# Side-chain substitutions in a minibinder against a chalcone isomerase domain protein

A surface that mixes exposed hydrophobic residues with charged ones sets a binder two tasks: covering the nonpolar side chains, and giving the neighbouring charges either a partner or access to water. The site considered here, on a chalcone isomerase domain-containing protein from Alphaproteobacteria, posed this problem to a helical minibinder of 66 residues. All structures and binding outcomes described below were computed, not measured.

Target sequence: MRSSIALLWVLLTSVGAQANTVGGVLPDAELRGAATFRFVGLPLYEARLYTRSGAPLDWNEDFGLELRYLRTLTQRDLVEGTLREFARLGSSLPVREQLETCFSDVRKGDRYTAVSKGPNRIAFWLNGRKTCTLAHPQIKSRFMGIFLGESTRSKSFTHKLKGE

Starting binder sequence: NNEDEKRRKALEKKLKGLLKTLVSLEAQLEAFEKAGEKEKAAAPKSGIKITMAKIFAIGEALDALD

Co-folded model of the target and the binder:
Amino acid sequence: MRSSIALLWVLLTSVGAQANTVGGVLPDAELRGAATFRFVGLPLYEARLYTRSGAPLDWNEDFGLELRYLRTLTQRDLVEGTLREFARLGSSLPVREQLETCFSDVRKGDRYTAVSKGPNRIAFWLNGRKTCTLAHPQIKSRFMGIFLGESTRSKSFTHKLKGE
Amino acid sequence: NNEDEKRRKALEKKLKGLLKTLVSLEAQLEAFEKAGEKEKAAAPKSGIKITMAKIFAIGEALDALD
Repeated sequence: MRSSIALLWVLLTSVGAQANTVGGVLPDAELRGAATFRFVGLPLYEARLYTRSGAPLDWNEDFGLELRYLRTLTQRDLVEGTLREFARLGSSLPVREQLETCFSDVRKGDRYTAVSKGPNRIAFWLNGRKTCTLAHPQIKSRFMGIFLGESTRSKSFTHKLKGE
Repeated sequence: NNEDEKRRKALEKKLKGLLKTLVSLEAQLEAFEKAGEKEKAAAPKSGIKITMAKIFAIGEALDALD
């Protein structure tokens, strides 16, 4: 009985530690939409958007994204991919060192969570462990715009992610 | 133009081969991890990193042709 109880407690604790949701950071946040992102046909991650009470995306409010990775990707893949998207959608941003702090290698099943903290900051978690706060003027619109903006790589992905 | 179309087809052929390689390496990694063979898992994990970098580079080259 004690061994079974201890195993159950460990499992419950492990599940709680793995449940790194936006709700733990933004108390009112509820799921708004979800989509799978594909690159050259290869599924890379499932994204989930969390907004206040699950309401339609409002860029004047804080919200969060959770990405559950479907494949192993390196820190370099994540950093370079993000910097390339900044350049494609606008101009380059001088945030490489911050991104290198924010991002680590990911494996299938790993979850990165990004939550805006006003217009100029985004906090990141990997599997429930906070990794950084990315700070730069307008970084919320620049980073979240990679997934949710008007010129994303896939309108279908963005439409589904926004719950539209 | 004809040169862009030839290059696109060559990139797509290479990409198809890399995607097949990726799936094989991922299956090897999963099998070793399930068997608890962490030392043996290092080779497919390294191969996945290399293969993904090549896939990303090809995707970027294909985007440049559009």

In the starting model, binder helix 1 lay against target V40 and L42 and formed salt bridges with target R71 and R107. Helix 2 covered target F39, L42, T72 to T74 and D77, and paired with target R84 and R153. Each trial was made from, and compared with, the working design, meaning the best design up to that point.

## The hydrophobic patch and its borders

Trial 1 was E26K/F56M/E60D. Binder E26 and E60 had formed salt bridges with target R71 and R84, respectively, while F56 had rested against target F39, L73 and D77. The variant was far inferior by the score, and no reliable binding pose emerged. Repulsion from R71, loss of the aromatic ring and the shorter reach of aspartate could all have contributed.

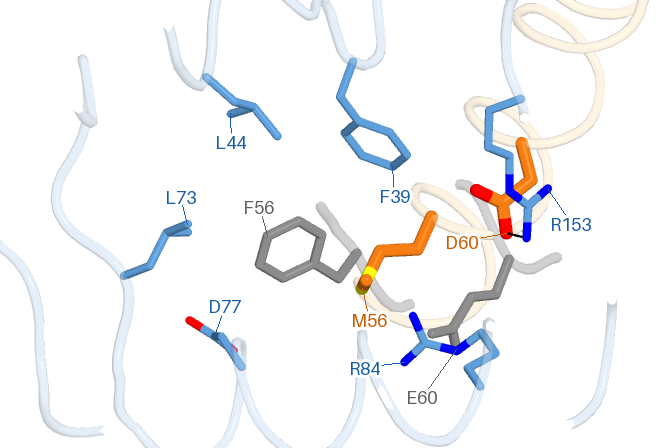
F56M and E60D beside target F39, L44, L73, D77, R84 and R153, with old side chains in gray, new ones in orange and target residues in blue. Throughout, dashed lines are the polar contacts of just the one model drawn; the text counts only contacts that most of the models share.

Trial 2, L29Y/F56V, changed a leucine that only grazed target T72, along with the phenylalanine lying on target F39, L73 and D77. The modelled interface deteriorated. The binder adopted a different pose, in which neither new residue kept a steady contact. Valine may have been too small to fill the space left by the ring, although Y29 could also have played a part.

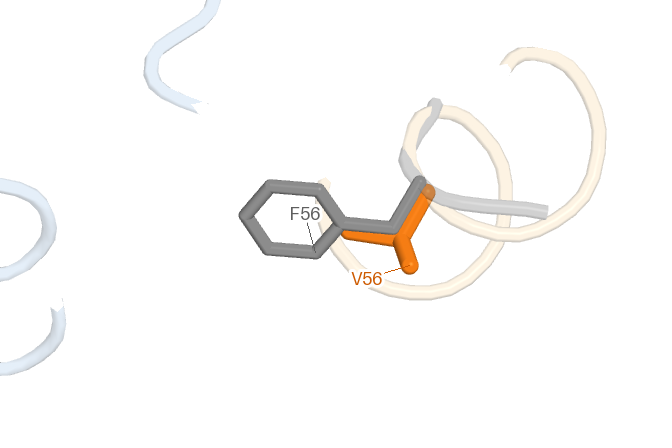
F56V, with the earlier binder superposed on the new pose and no target residue near enough to draw.

Trial 3 made the single substitution V23F, at a helix 1 position that had no consistent contact with the target. It was predicted to be helpful and entered the working design. F23 reached target L42, which suggested that a larger nonpolar side chain suited this edge of the patch better than valine did.

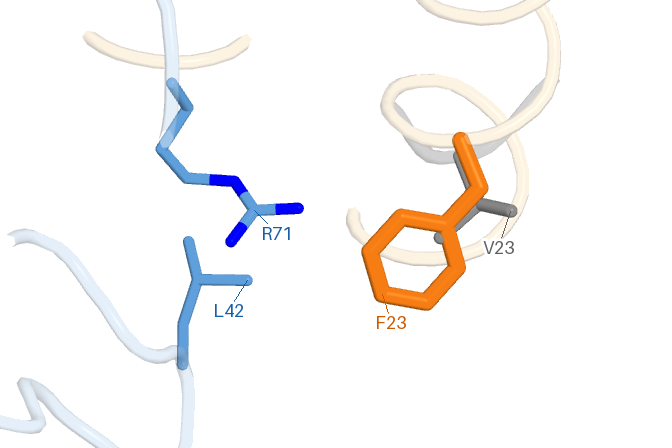
V23F with target L42 and R71.

In trial 4, F56I/G59A, the original phenylalanine had contacted target F39, L44, L73 and D77, and the glycine had just brushed target F39 and V40. The pair was predicted to be very harmful, and the binder could not be placed with confidence. A β-branched isoleucine may have been a poor substitute for a flat ring, but its effect could not be separated from that of the added methyl group at position 59.

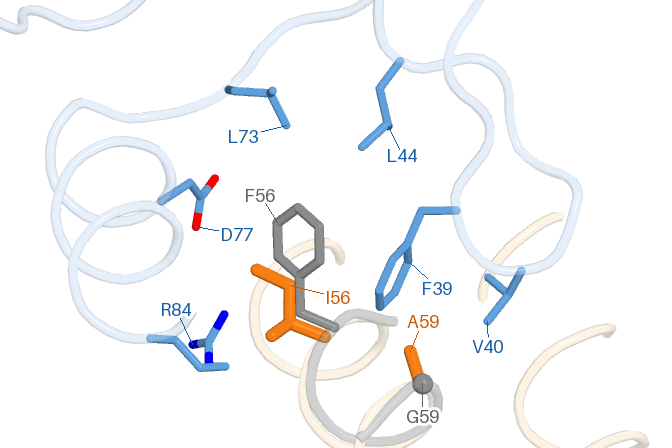
F56I and G59A, superposed on the earlier design's pose, with target F39, V40, L44, L73, D77 and R84.

Trial 5 combined L15V/L22F/K49E. Binder L15 had touched target V40, L22 had touched target L42, and K49 had lain along target T74 while pairing with D105. The result was inferior by the score. V15 kept its contact and F22 reached target R71 as well as L42, but E49 no longer engaged the target. Nearby packing shifted, with binder F23 moving from target L42 to P43, and binder E33 lost its salt bridge to R107. Charge reversal beside target D105 was one plausible cause, and the bulk of F22 another.

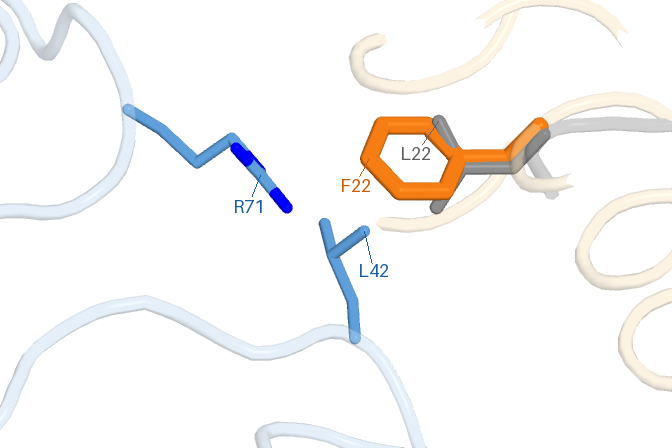
L22F with target L42 and R71, the earlier binder superposed on the new pose.

Trial 6, L15H/F56L, replaced the leucine on target V40 and the phenylalanine among target F39, L44, L73 and D77. The modelled interface deteriorated sharply, leaving no dependable pose. Since leucine is also hydrophobic, shape may have mattered at position 56. Alternatively, the more polar histidine may have been a poor partner for V40.

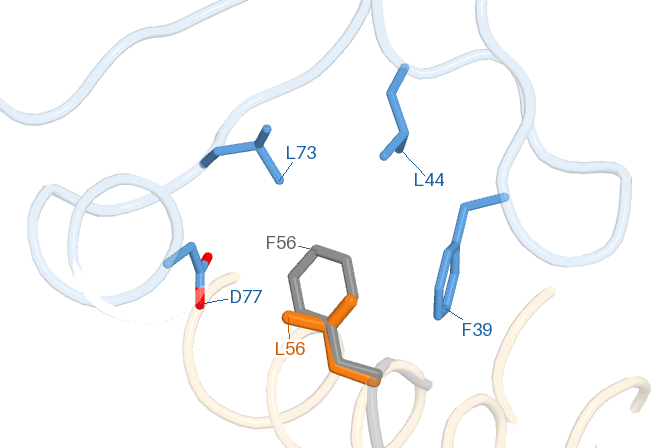
F56L, overlaid on the earlier design's pose, with target F39, L44, L73 and D77.

## Around target F39 and L42

Trial 7 was L18S/E60Y. Binder L18 had made no lasting contact, whereas E60 had both lain against target R84 and formed a salt bridge with it. The variant was superior by the score and became the working design. S18 stayed off the interface, while Y60 contacted target F39 and R84. Binder K49, M52 and I55 also gained contacts with target T72, R71 and L42, respectively. Tyrosine can lie against both an arginine and another aromatic ring, which may have outweighed the lost ion pair, although E60Y was not tested alone.

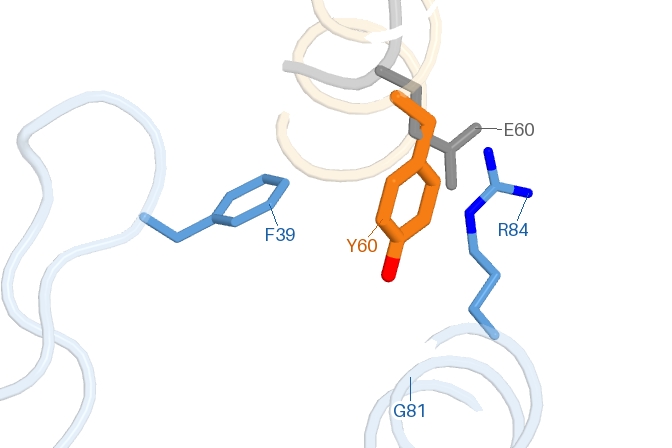
E60Y with target F39, G81 and R84.

Trial 8, I55A/F56Y, altered adjacent residues of helix 2. I55 had touched target L42, and F56 had touched target F39, L44, L73 and D77. The substitutions were predicted to be strongly harmful, and no trustworthy pose was obtained. The tyrosine hydroxyl may have lacked room or a hydrogen-bond partner, and alanine probably covered less of L42.

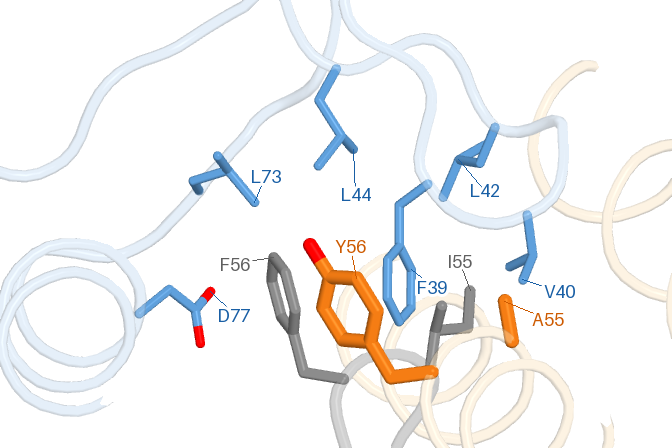
F56Y and I55A with target F39, V40, L42, L44, L73 and D77.

Trial 9 introduced L15W/M52W, where the leucine had met target V40 and the methionine had met target L42, R71 and L73. By the score, this variant was much inferior. W15 spread over target F39, V40 and L42, while W52 added target L44 and D77 and a hydrogen bond to the T72 backbone. Binder F23 and E26 gained contacts too, but L22 left target L42, and K49 lost its packing on T72 and T74. The contacts alone did not explain so large a decline; possibly the bulky indoles disturbed the seating of the helices.

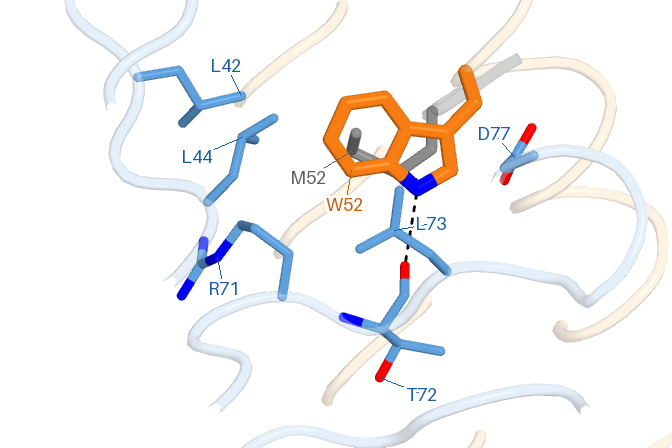
M52W with target L42, L44, R71, T72, L73 and D77.

Trial 10 was L15F/L19V/K45L. The leucines had contacted target V40 and L42, respectively, and binder K45 had sat near the similarly charged target R107. The modelled interface improved, and all three substitutions were carried forward. F15 covered target F39 and V40, V19 retained L42, and L45 lay against R107. Binder I55 gained target F39, while M52 lost R71. Relief of charge repulsion and better coverage of F39 were both reasonable explanations, and the trial did not distinguish them.

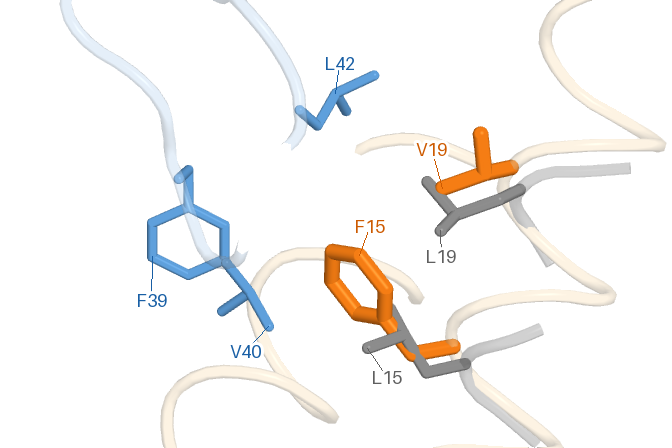
L15F and L19V with target F39, V40 and L42.

## The R71 loop and the polar rim

Trial 11, E26W, replaced the glutamate paired with target R71. It was predicted to be severely harmful, and the binder's position became uncertain. Tryptophan can stack on arginine, but here it apparently could not stand in for the carboxylate.

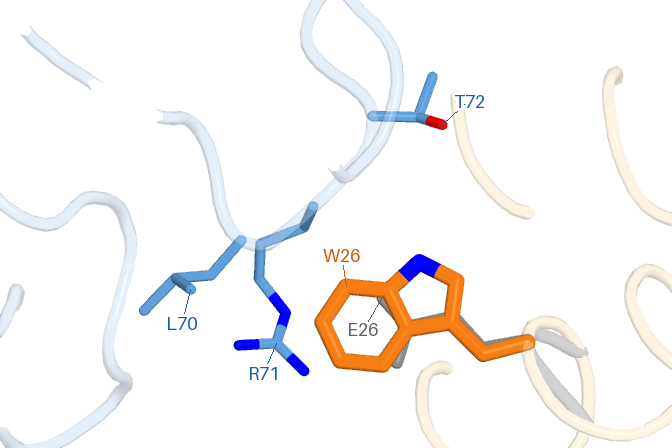
E26W, placed on the earlier design's pose, with target L70, R71 and T72.

Trial 12 tested K49Y/G59I/L62Y. Binder K49 had contacted target T72 and T74 and paired with D105. G59 had been in marginal contact with target F39 and V40, and L62 with V40. The variant proved inferior by the score. Y49 kept the threonine contacts without the salt bridge, I59 pressed against F39 and V40, and Y62 found no steady partner. Binder I55 and Y60 lost target F39, and M52 lost L42. The missing ion pair may have been costly, and I59 may have displaced its neighbours.

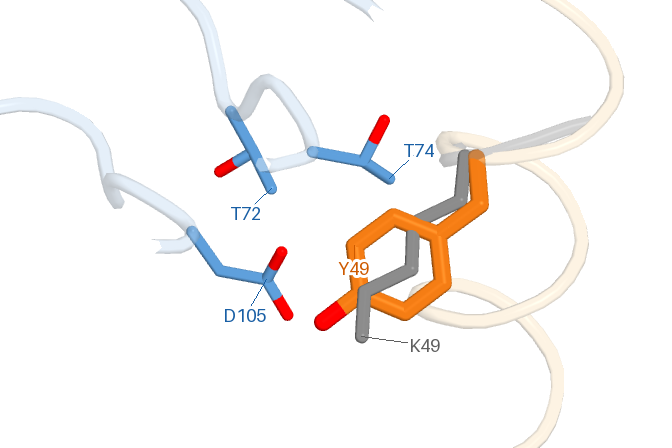
K49Y with target T72, T74 and D105.

In trial 13, F23M/E33Q, the phenylalanine had rested on target L42 and the glutamate had paired with target R107. The change was predicted to be essentially harmless but offered no clear gain, so the working design stayed as it was. M23 made no steady contact, Q33 only skimmed R107, and binder L22 gained target R71. The R107 salt bridge and the ring at position 23 thus appeared dispensable in this background, unless compensating effects hid their loss.

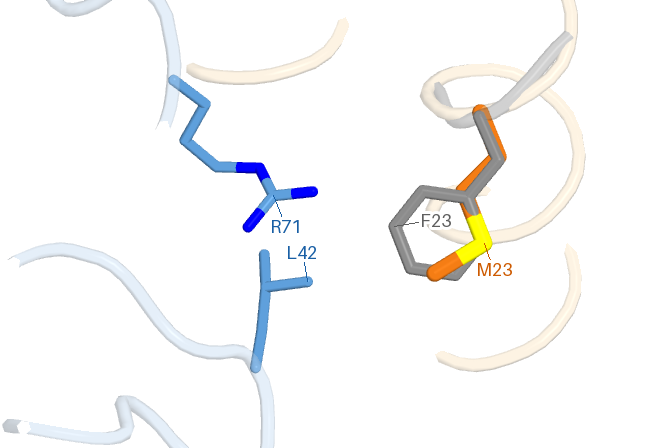
F23M with target L42 and R71.

Trial 14, E26A/E33H, exchanged the glutamates paired with target R71 and R107. The modelled interface deteriorated greatly, with no well-defined pose. Because the preceding trial had tolerated a neutral residue at position 33, loss of E26 was the likelier cause, though an effect of histidine was not excluded.

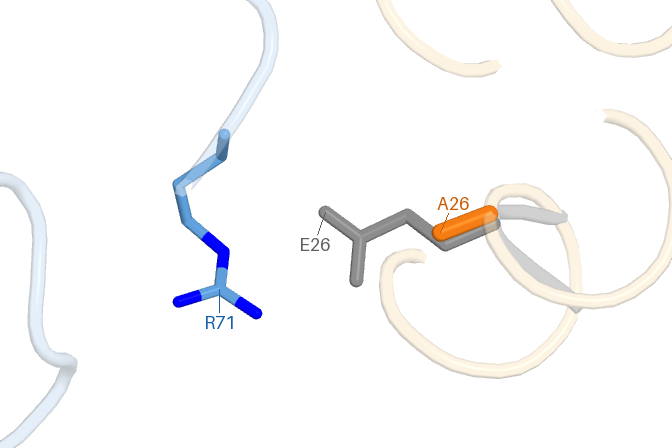
E26A, superposed on the earlier design's pose, with target R71.

## Target R84, D77 and R71

Trial 15 made Y60N, at the tyrosine that had spanned target F39 and R84. This single substitution was far inferior by the score. N60 scarcely reached F39 and no longer met R84. Binder F15 lost target F39, M52 lost L73, and D63 lost its salt bridge with R153. Asparagine, short and neutral, presumably offered neither the ring surface of tyrosine nor the charge and reach of the original glutamate.

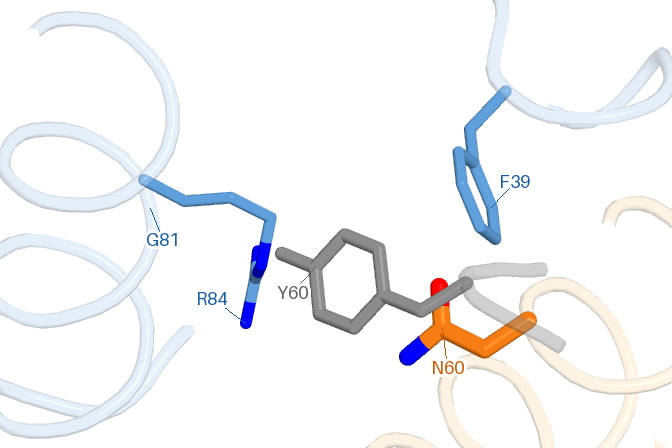
Y60N with target F39, G81 and R84.

Trial 16 was F23N/M52R. Both original residues had touched target L42, and M52 had also touched L73. The pair was predicted to be highly harmful. N23 formed a hydrogen bond with target R71 and R52 a salt bridge with target D77, but their hydrophobic contacts vanished. Binder L22, L45 and I48 also came away from target L42, R107 and T72, respectively. The new polar bonds probably failed to repay the lost packing and the cost of removing water from polar groups.

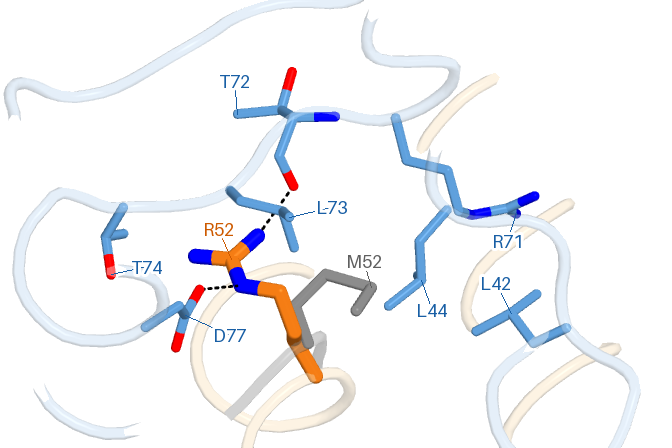
M52R with target L42, L44, R71, T72, L73, T74 and D77.

Trial 17 examined E26K alone, at the glutamate bridged to target R71. The modelled interface deteriorated severely, and no credible pose remained. Lysine would be expected to repel the arginine. Since the variants carrying tryptophan or alanine here had also fared very poorly, loss of the salt bridge was the simplest shared explanation.

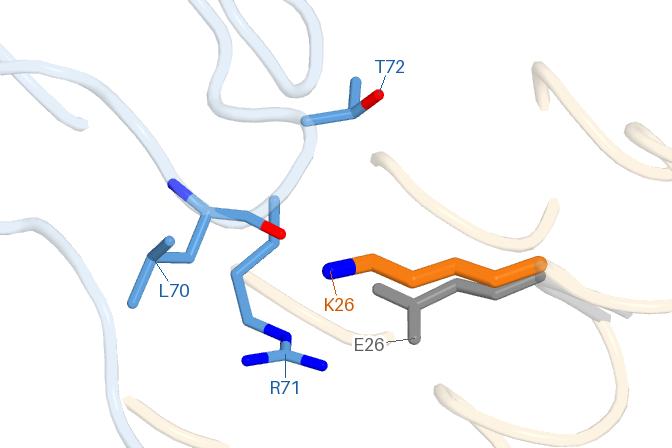
E26K, overlaid on the earlier design's pose, with target L70, R71 and T72.

## The interface as a whole

The best design was that of trial 10, which carried L15F/L18S/L19V/V23F/K45L/E60Y. It was far superior to the start by the score, and its interface was predicted with confidence.

Final binder sequence: NNEDEKRRKALEKKFKGSVKTLFSLEAQLEAFEKAGEKEKAAAPLSGIKITMAKIFAIGYALDALD

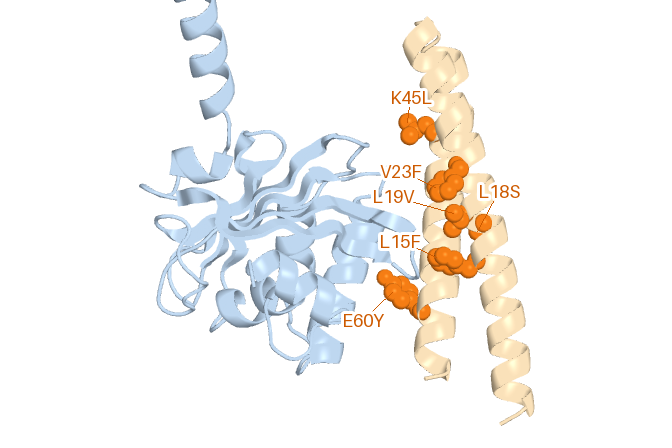
The final complex, with the target in pale blue, the binder in pale orange and side chains that differ from the start as orange spheres.

The predictions favored nonpolar coverage of target F39, V40, L42, L44 and L73, supplied by binder F15, V19, L22, F23, M52, I55 and F56. Phenylalanine at 56 and flexible methionine at 52 appeared preferable to every alternative tried, although those alternatives always came with other substitutions. Position 60 did best with tyrosine spanning target F39 and R84, and position 23 accepted phenylalanine or methionine.

At the rim, the predictions most clearly favored glutamate at binder position 26, opposite target R71. Less direct evidence supported lysine at 49 near target D105 and an uncharged leucine at 45 beside target R107. Binder D63 paired with target R153 but was never varied, while E33 seemed replaceable by glutamine. The predictions argued against removing the acid at 26 or placing a short polar residue at 60 and, more tentatively, against replacing F56 or putting tryptophan or arginine at 52. New contacts were generally not favored when they came at the expense of the surrounding hydrophobic packing.